The target is a pyridoxamine 5'-phosphate oxidase N-terminal domain-containing protein from Comamonadaceae.

Target sequence: MRHPVTDKHTIQQLLRATGFAILATEGAGQPHASLIAVTPFQGWRQLVFATYRDTKKYRNLLQNHRVSVLVDGCKASRGGEQEGFVVTAVGKAQDIAADQHDAAMQAHLRRHPDLTSFVQSPDCVLVAVAVEAYQVVRSIDDVTWWTVDALNTP

Starting minibinder: HLSPAERAEAVAQFESNLAALEAEKEEDLADIRETAGADEERFLREAEEDYARQRQKLVDFLERQLNEGQ

Predicted starting complex, target first:
């Protein structure tokens, strides 16, 4: 049985090591997957990304705030064995709150300095995913879900 | 070519980012020491490596900014 503190550190390690994730959104019954540069914010409680307003991912999340973010930490190995973990965050996406904007922007640009010109565009918006739960997958038979509150329990 | 003011701004931003990164690192290391139990050494090592990579990204970005001004 996995201890929630061990999985907290596993999730945090993967988020530190991986700068990109797959965002899943939905509009009018149609799922959409896209690649995002992602930044943990407020620890592991929020995930932040930037996007142009005129994109399918942004139009979708305005109509349906429920999203998921998949971070693939798995590596192909010799002999076909898979190593590492896949983490999926589920939660609700909204424009970053005005009182958090400058701090989230600084954190995002610190992690992704090559995105400075993109994020400074007036057509760009910073989005926060308020994470409700994380799924950690180590193998087809080793899947654990943690609410954010359970991960805070010692 | 960057002006002297633009070069100073790039350096100041780099220094601010390093300070924020170091503060984040120290918080994570302290949490690991307090809570990781038997896995402490592994998580500390992995965190140190991750933060070293992030620091290197900031260094590389500053060097590109200063060299693009040539």
């Amino acid at each position: 049985m996995r201890h929630p503190v061990t999985d907290k550190h596993t999730i945090q390690q993967l988020l530190r090591a991986t700068g990109f994730a797959i965002l899943a959104t939905e509009g009018a019954g149609q799922p959409h997957a896209s690649l995002i540069a992602v930044t943990p914010f407020q620890g592991w409680r929020q995930l932040v990304f930037a996007t142009y307003r005129d994109t399918k991912k942004y139009r979708n999340l305005l109509q349906n705030h429920r999203v998921s973010v998949l971070v693939d930490g798995c590596k192909a190995s010799r002999g076909g064995e898979q190593e590492g973990f896949v983490v999926t965050a589920v939660g609700k996406a909204q424009d970053i709150a005005a009182d958090q904007h400058d701090a989230a922007m600084q954190a995002h640009l610190r992690r992704h300095p090559d995105l400075t010109s993109f994020v400074q565009s007036p057509d760009c918006v910073l989005v926060a995913v308020a994470v409700e739960a994380y799924q950690v997958v180590r193998s087809i038979d080793d899947v654990t879900w943690w609410t954010v509150d359970a991960l805070n329990t010692p | 070519h960057l002006s002297p003011a633009e070069r100073a701004e790039a350096v100041a931003q780099f220094e601010s980012n390093l300070a924020a990164l170091e503060a984040e690192k120290e918080e994570d290391l302290a949490d690991i020491r307090e809570t990781a139990g038997a896995d402490e050494e592994r998580f500390l090592r992995e965190a140190e490596e991750d933060y070293a990579r992030q620091r290197q990204k900031l260094v590389d970005f500053l060097e590109r900014q200063l060299n693009e001004g040539q």

None of these binders has been made or assayed, so every structure and binding effect described here is a prediction.

The first design, R53W + F61H, underperforms the starting binder, its parent, in silico. On the parent's second helix, Arg53 only grazes the target's Ala17, while Phe61 rests against the target's Pro113. Histidine offers that proline a smaller, more polar ring, which may weaken the packing. The variant has no reliable pose, however, and the bulky tryptophan could also be responsible.

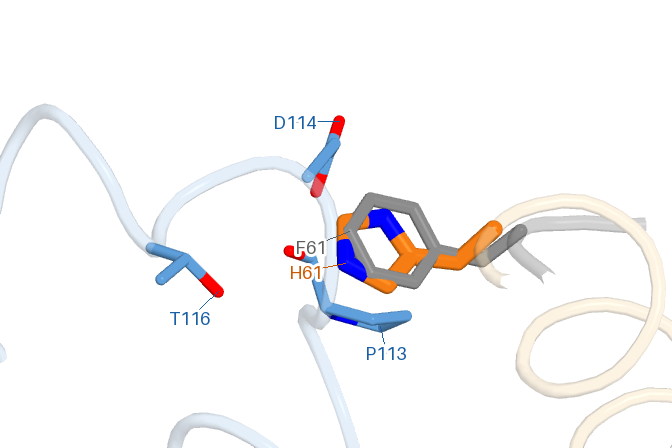
F61H is shown near the target's Pro113, Asp114 and Thr116, with the old side chain in gray, the new one in orange and target residues in blue. Each close-up shows one of several predicted models, with close polar atoms joined by dashes; a bond that most other predictions lack is treated as absent in the text.

E24D + T35I + E46L falls far below the parent in silico. The binder's Glu24 forms a salt bridge with the target's Arg110, and its Thr35 and Glu46 hydrogen-bond to the target's His9 and Gln13, respectively. Aspartate keeps the charge but shortens the reach, and neither isoleucine nor leucine has a side chain that can hydrogen-bond. These combined changes may explain why no dependable complex emerges.

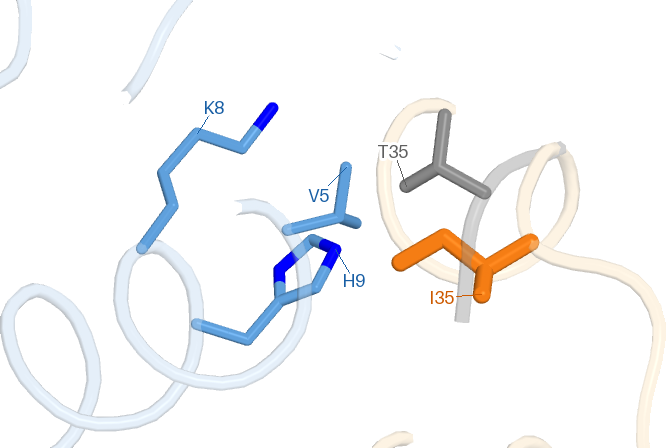
T35I is overlaid on the parent's pose beside the target's Val5, Lys8 and His9.

L21E + A36L + E46R also underperforms by a wide margin in silico. In the parent's first helix, Leu21 brushes the target's Arg110 and Ala36 brushes its His9. The edits add a charge at the first site, add bulk at the second, and reverse the charge facing the target's Gln13. With the binding mode uncertain, their effects cannot be separated.

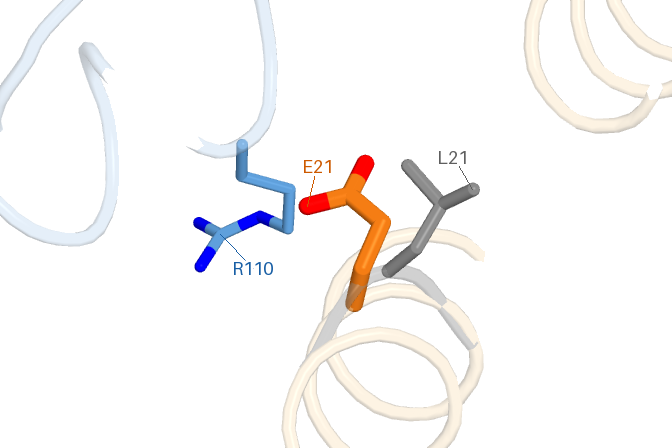
L21E is placed on the parent's pose next to the target's Arg110.

With D31Y + K57R, the design does much worse than the parent in silico and cannot be positioned with confidence. Tyrosine removes the charge that lets the binder's Asp31 pair with the target's Lys8. Arginine stays positive, but its broad tip may not reproduce the hydrogen bond from the binder's Lys57 to the backbone of the target's Arg111.

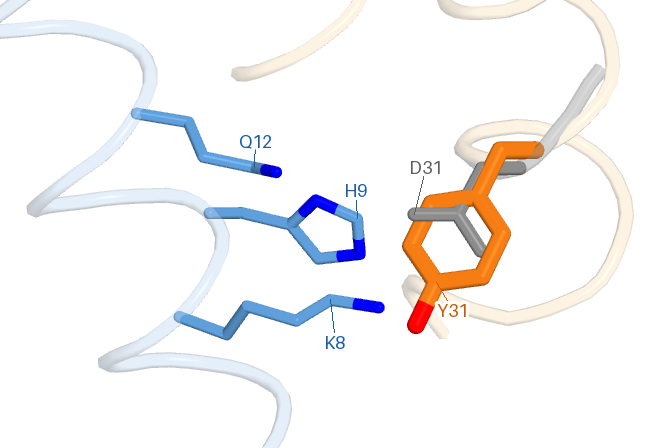
D31Y is superimposed on the parent's pose near the target's Lys8, His9 and Gln12.

Y51W + Q54E + K57S heavily underperforms in silico. All three edits lie on the second helix, where Tyr51 packs against the target's Arg16 and Gln54 lightly touches both Arg16 and Arg111. An acid might seem suited to those arginines, but tryptophan needs more room, and serine is probably too short to replace the backbone hydrogen bond made by the binder's Lys57. No trustworthy pose is available to test these ideas.

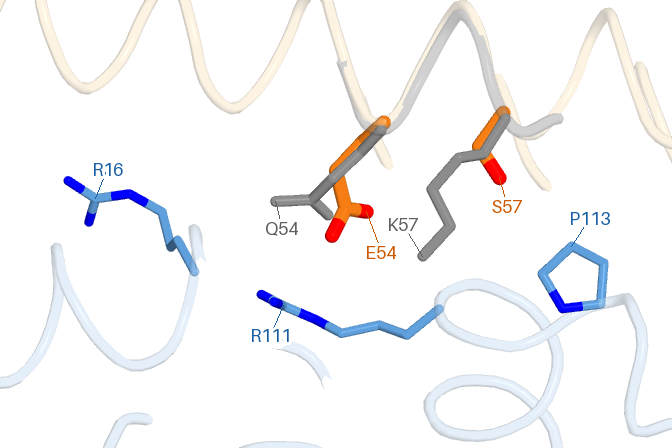
K57S and Q54E are mapped onto the parent's pose with the target's Arg16, Arg111 and Pro113.

For E24Y + A36K + F43P, the result is a steep drop in silico, with no settled pose. Tyrosine gives up the salt bridge to the target's Arg110, and lysine brings a long, charged chain close to the target's His9. Proline removes the ring with which the binder's Phe43 covers the target's Thr6 and His9, and it may distort the second helix as well.

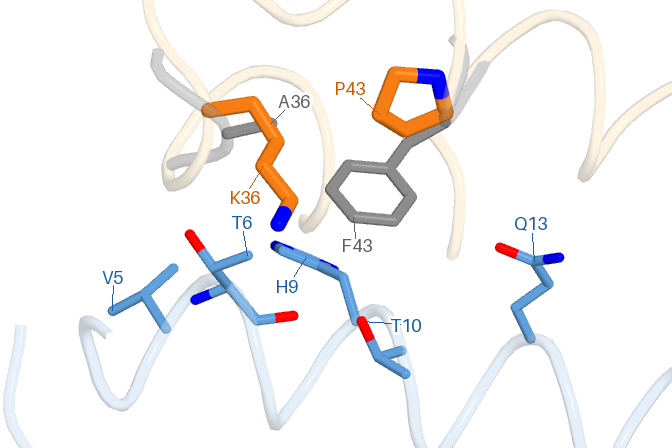
F43P and A36K are laid over the parent's pose near the target's Val5, Thr6, His9, Thr10 and Gln13.

E9Q + E46R + F61Y outperforms the parent in silico. The binder's Arg46 loses the glutamate's hydrogen bond to the target's Gln13 but still packs against that residue, and it reaches the target's Glu83 to form a salt bridge. Tyr61 preserves the packing on the target's Pro113, and the binder's Phe43 now meets Gln13 too. Position 9 of the binder has no lasting contact before or after.

The new charge pair may help, though no edit is isolated. E46R also appeared in an earlier design that fared badly, so its company evidently matters. This design becomes the parent.

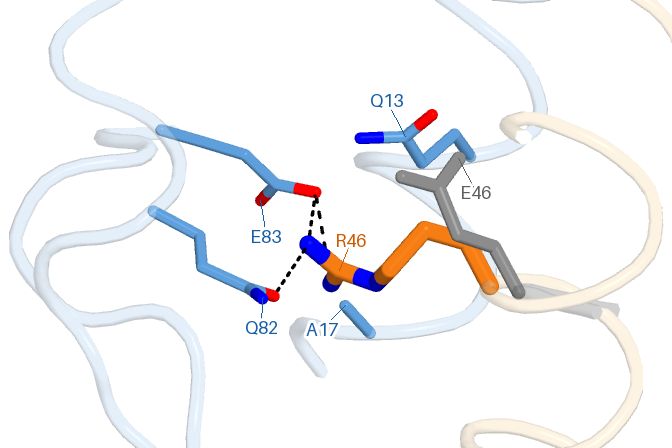
E46R is shown with the target's Gln13, Ala17, Gln82 and Glu83.

L21E + D31Q performs on a par with the new parent in silico. The binder's Glu21 packs against the target's Arg110 and forms a salt bridge with it, while Gln31 trades the salt bridge to the target's Lys8 for glancing contacts. Elsewhere, the binder's Glu24 pairs with the target's Arg16, Tyr51 hydrogen-bonds to that same arginine, and Asp39 hydrogen-bonds to the target's Thr6.

Against this, the binder's Asp50 lets go of Arg16, and its Arg46 no longer pairs with the target's Glu83. Gains and losses appear to cancel, and the parent is kept.

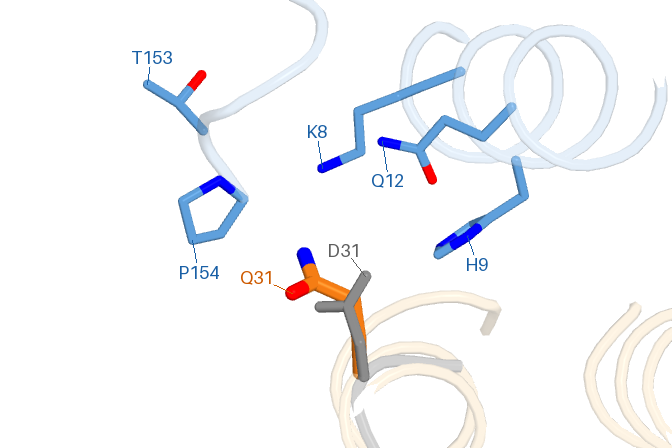
D31Q appears alongside the target's Lys8, His9, Gln12, Thr153 and Pro154.

A36D + R46I underperforms sharply in silico and yields no convincing complex. Isoleucine can neither pair with the target's Glu83 nor match the reach of the binder's Arg46 along the target's Gln13. Aspartate puts a charge at the slight contact with the target's His9 and favors a helix less than alanine does. Either edit could contribute.

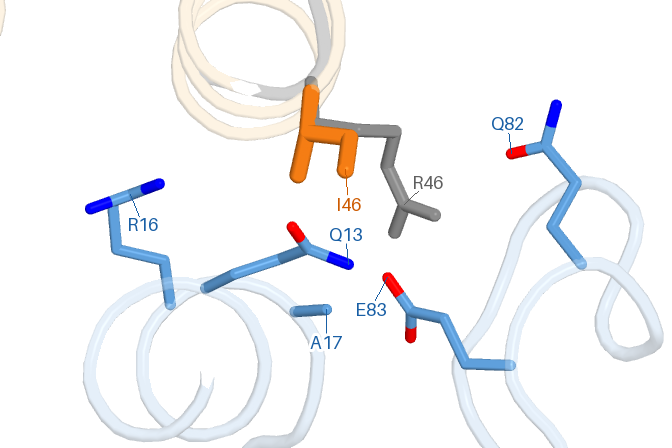
R46I is overlaid on the parent's pose among the target's Gln13, Arg16, Ala17, Gln82 and Glu83.

L21F + K25E beats the parent in silico. Where the binder's Leu21 only skimmed the target's Arg110, Phe21 packs against it, and an aromatic face is a natural partner for arginine's flat, positive tip. Position 25 of the binder makes no persistent contact as either residue, although an acid there could suit the basic surface nearby. The binder's Asp50 loses its salt bridge to the target's Arg16. The added packing is a plausible but unproven source of the gain, and both edits pass into the next parent.

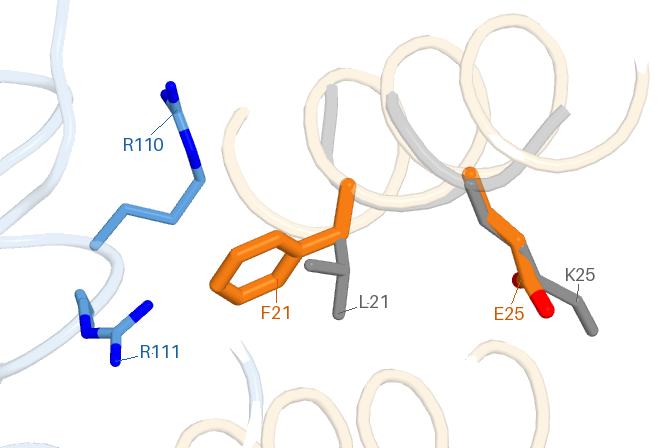
L21F and K25E are shown with the target's Arg110 and Arg111.

E40A + E48R + N67R outperforms that parent in silico. None of these second-helix positions touches the target steadily, before or after, so the contacts do not explain the gain. The edits make the binder less negative and may favor its helix, which could matter indirectly. All three are carried forward.

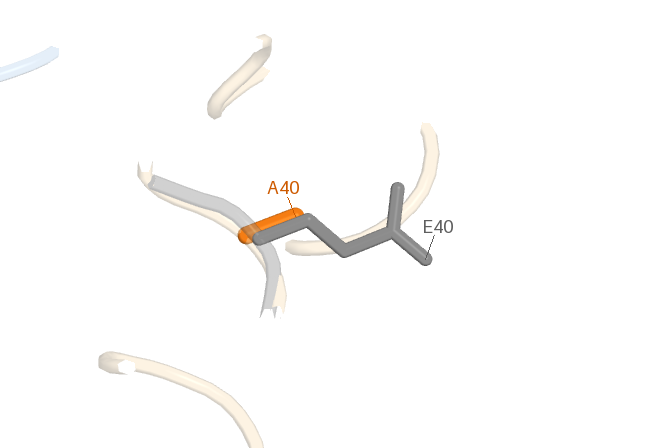
E40A is shown with no target residue close enough to be drawn.

N17G + I32R + R46L lands far behind the updated parent in silico, without a credible pose. In that parent, Asn17 packs on the target's Arg110, Ile32 on its His9, and Arg46 on its Gln13, with the Glu83 salt bridge no longer evident. Glycine removes a contacting side chain and may loosen the first helix. Arginine puts a charge where a compact hydrophobic group sat, and leucine shortens the chain facing Gln13.

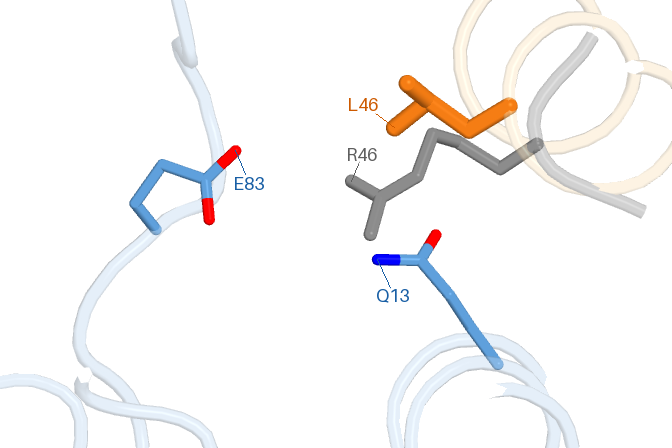
R46L is placed on the parent's pose beside the target's Gln13 and Glu83.

The design N17Q + F43H + L58K underperforms severely in silico. The parent's Phe43 lies across the target's His9, Thr10 and Gln13, a surface that a smaller, polar histidine may cover poorly. Its Asn17 and Leu58 both pack on the target's Arg110. Glutamine lengthens the former, and lysine in place of the latter could repel the arginine. These remain inferences, since the variant's placement is uncertain.

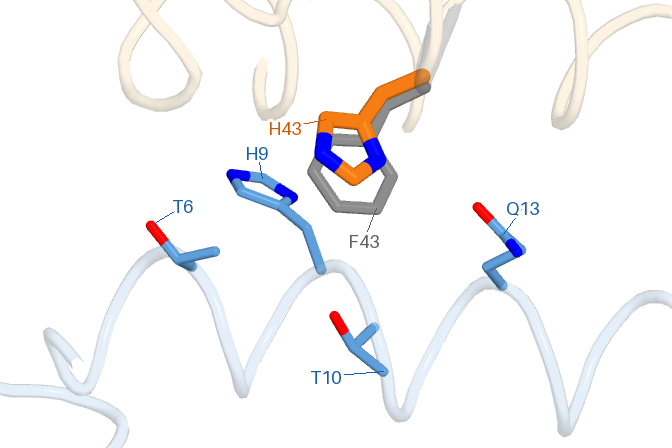
F43H is superimposed on the parent's pose with the target's Thr6, His9, Thr10 and Gln13.

A large loss in silico follows F21E + A47L + Q54D, and no firm pose is found. The binder gives up its aromatic packing on the target's Arg110, though Glu21 paired with that arginine in an earlier design and is not inherently incompatible. The binder's Ala47 and Gln54 both sit at the fringe of the target's Arg16, where a larger leucine might crowd the interface and a short aspartate might fit poorly.

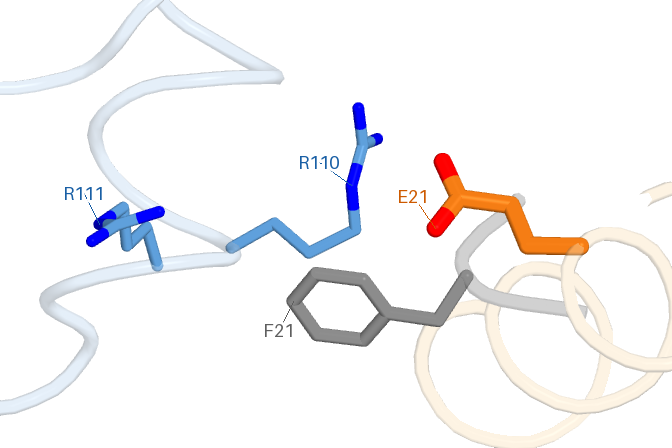
F21E is mapped onto the parent's pose near the target's Arg110 and Arg111.

T35Y + R46S + D50Y greatly underperforms the parent in silico. Large rings replace the binder's Thr35, which hydrogen-bonds to the target's His9, and Asp50, which fits against the target's Arg16 and Ala17. Serine meanwhile removes most of the side chain lying along the target's Gln13. Crowding at some sites and a gap at another could explain why the complex is poorly defined.

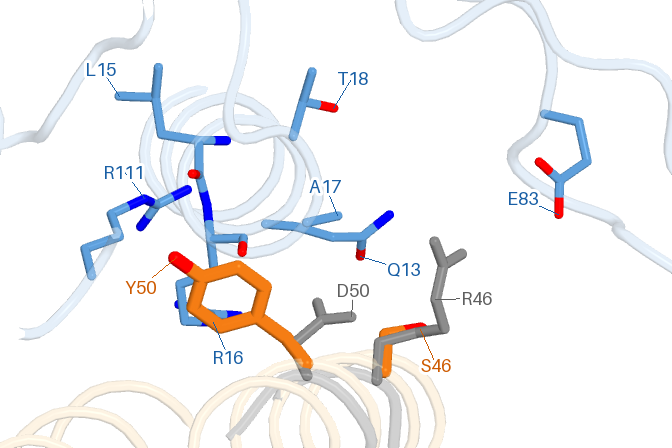
D50Y and R46S are laid over the parent's pose with the target's Gln13, Leu15, Arg16, Ala17, Thr18, Glu83 and Arg111.

F21L + R46E + Y61A is far weaker than the parent in silico and has no reliable pose. The first two edits restore starting residues that were compatible with a modelled complex, but they undo the parent's contacts from Phe21 to the target's Arg110 and from Arg46 to its Gln13. Alanine strips away the ring covering the target's Pro113 and Asp114. That loss is a reasonable suspect, though it is not tested alone.

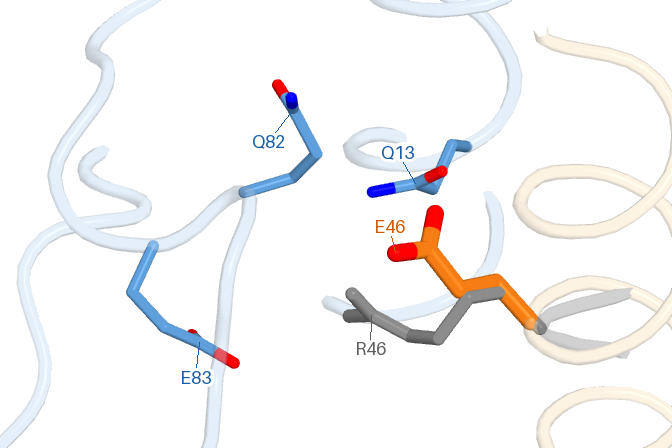
R46E is overlaid on the parent's pose next to the target's Gln13, Gln82 and Glu83.

The best design overall carries E9Q + L21F + K25E + E40A + E46R + E48R + F61Y + N67R. It far outperforms the starting binder in silico, and its interface is predicted with confidence.

Final sequence: HLSPAERAQAVAQFESNLAAFEAEEEEDLADIRETAGADAERFLRRAREDYARQRQKLVDYLERQLREGQ

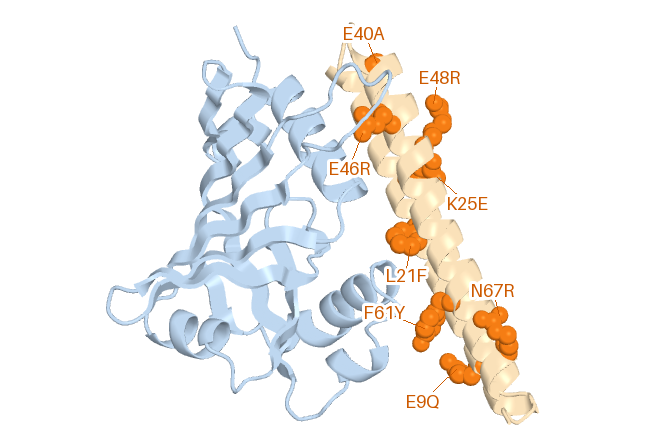
The whole final complex is shown with the target in pale blue, the binder in pale orange and the side chains that differ from the start as orange spheres.

The predictions favor a binder that surrounds the target's basic residues with packing groups and well-placed acids. At the target's Arg110, this means an aromatic Phe21 supported by Asn17, Ala20 and Leu58, with Glu24 supplying a salt bridge. The target's Arg16 pairs with the binder's Asp28 and packs against Asp50 and Tyr51, while the target's Lys8 pairs with Asp31.

Around the target's His9, the favored binder has compact Ile32 and Ala36, a hydrogen-bonding Thr35, and an aromatic Phe43 that extends to the target's Thr10 and Gln13. The binder's long Arg46 also lies along Gln13. At the other end, Lys57 hydrogen-bonds to the backbone of the target's Arg111, Tyr61 covers the target's Pro113 and Asp114, and Arg64 pairs with that aspartate.

Because the edits always came in groups, the cautions are tentative. The predictions argue against replacing the rings at binder positions 43 and 61 with smaller residues, exchanging polar anchors for bulky or hydrophobic ones, putting a positive charge at position 58 beside the target's Arg110, and introducing glycine or proline into the helices. They also suggest that an added salt bridge is worth little if others are lost, and that positions away from the interface deserve exploring.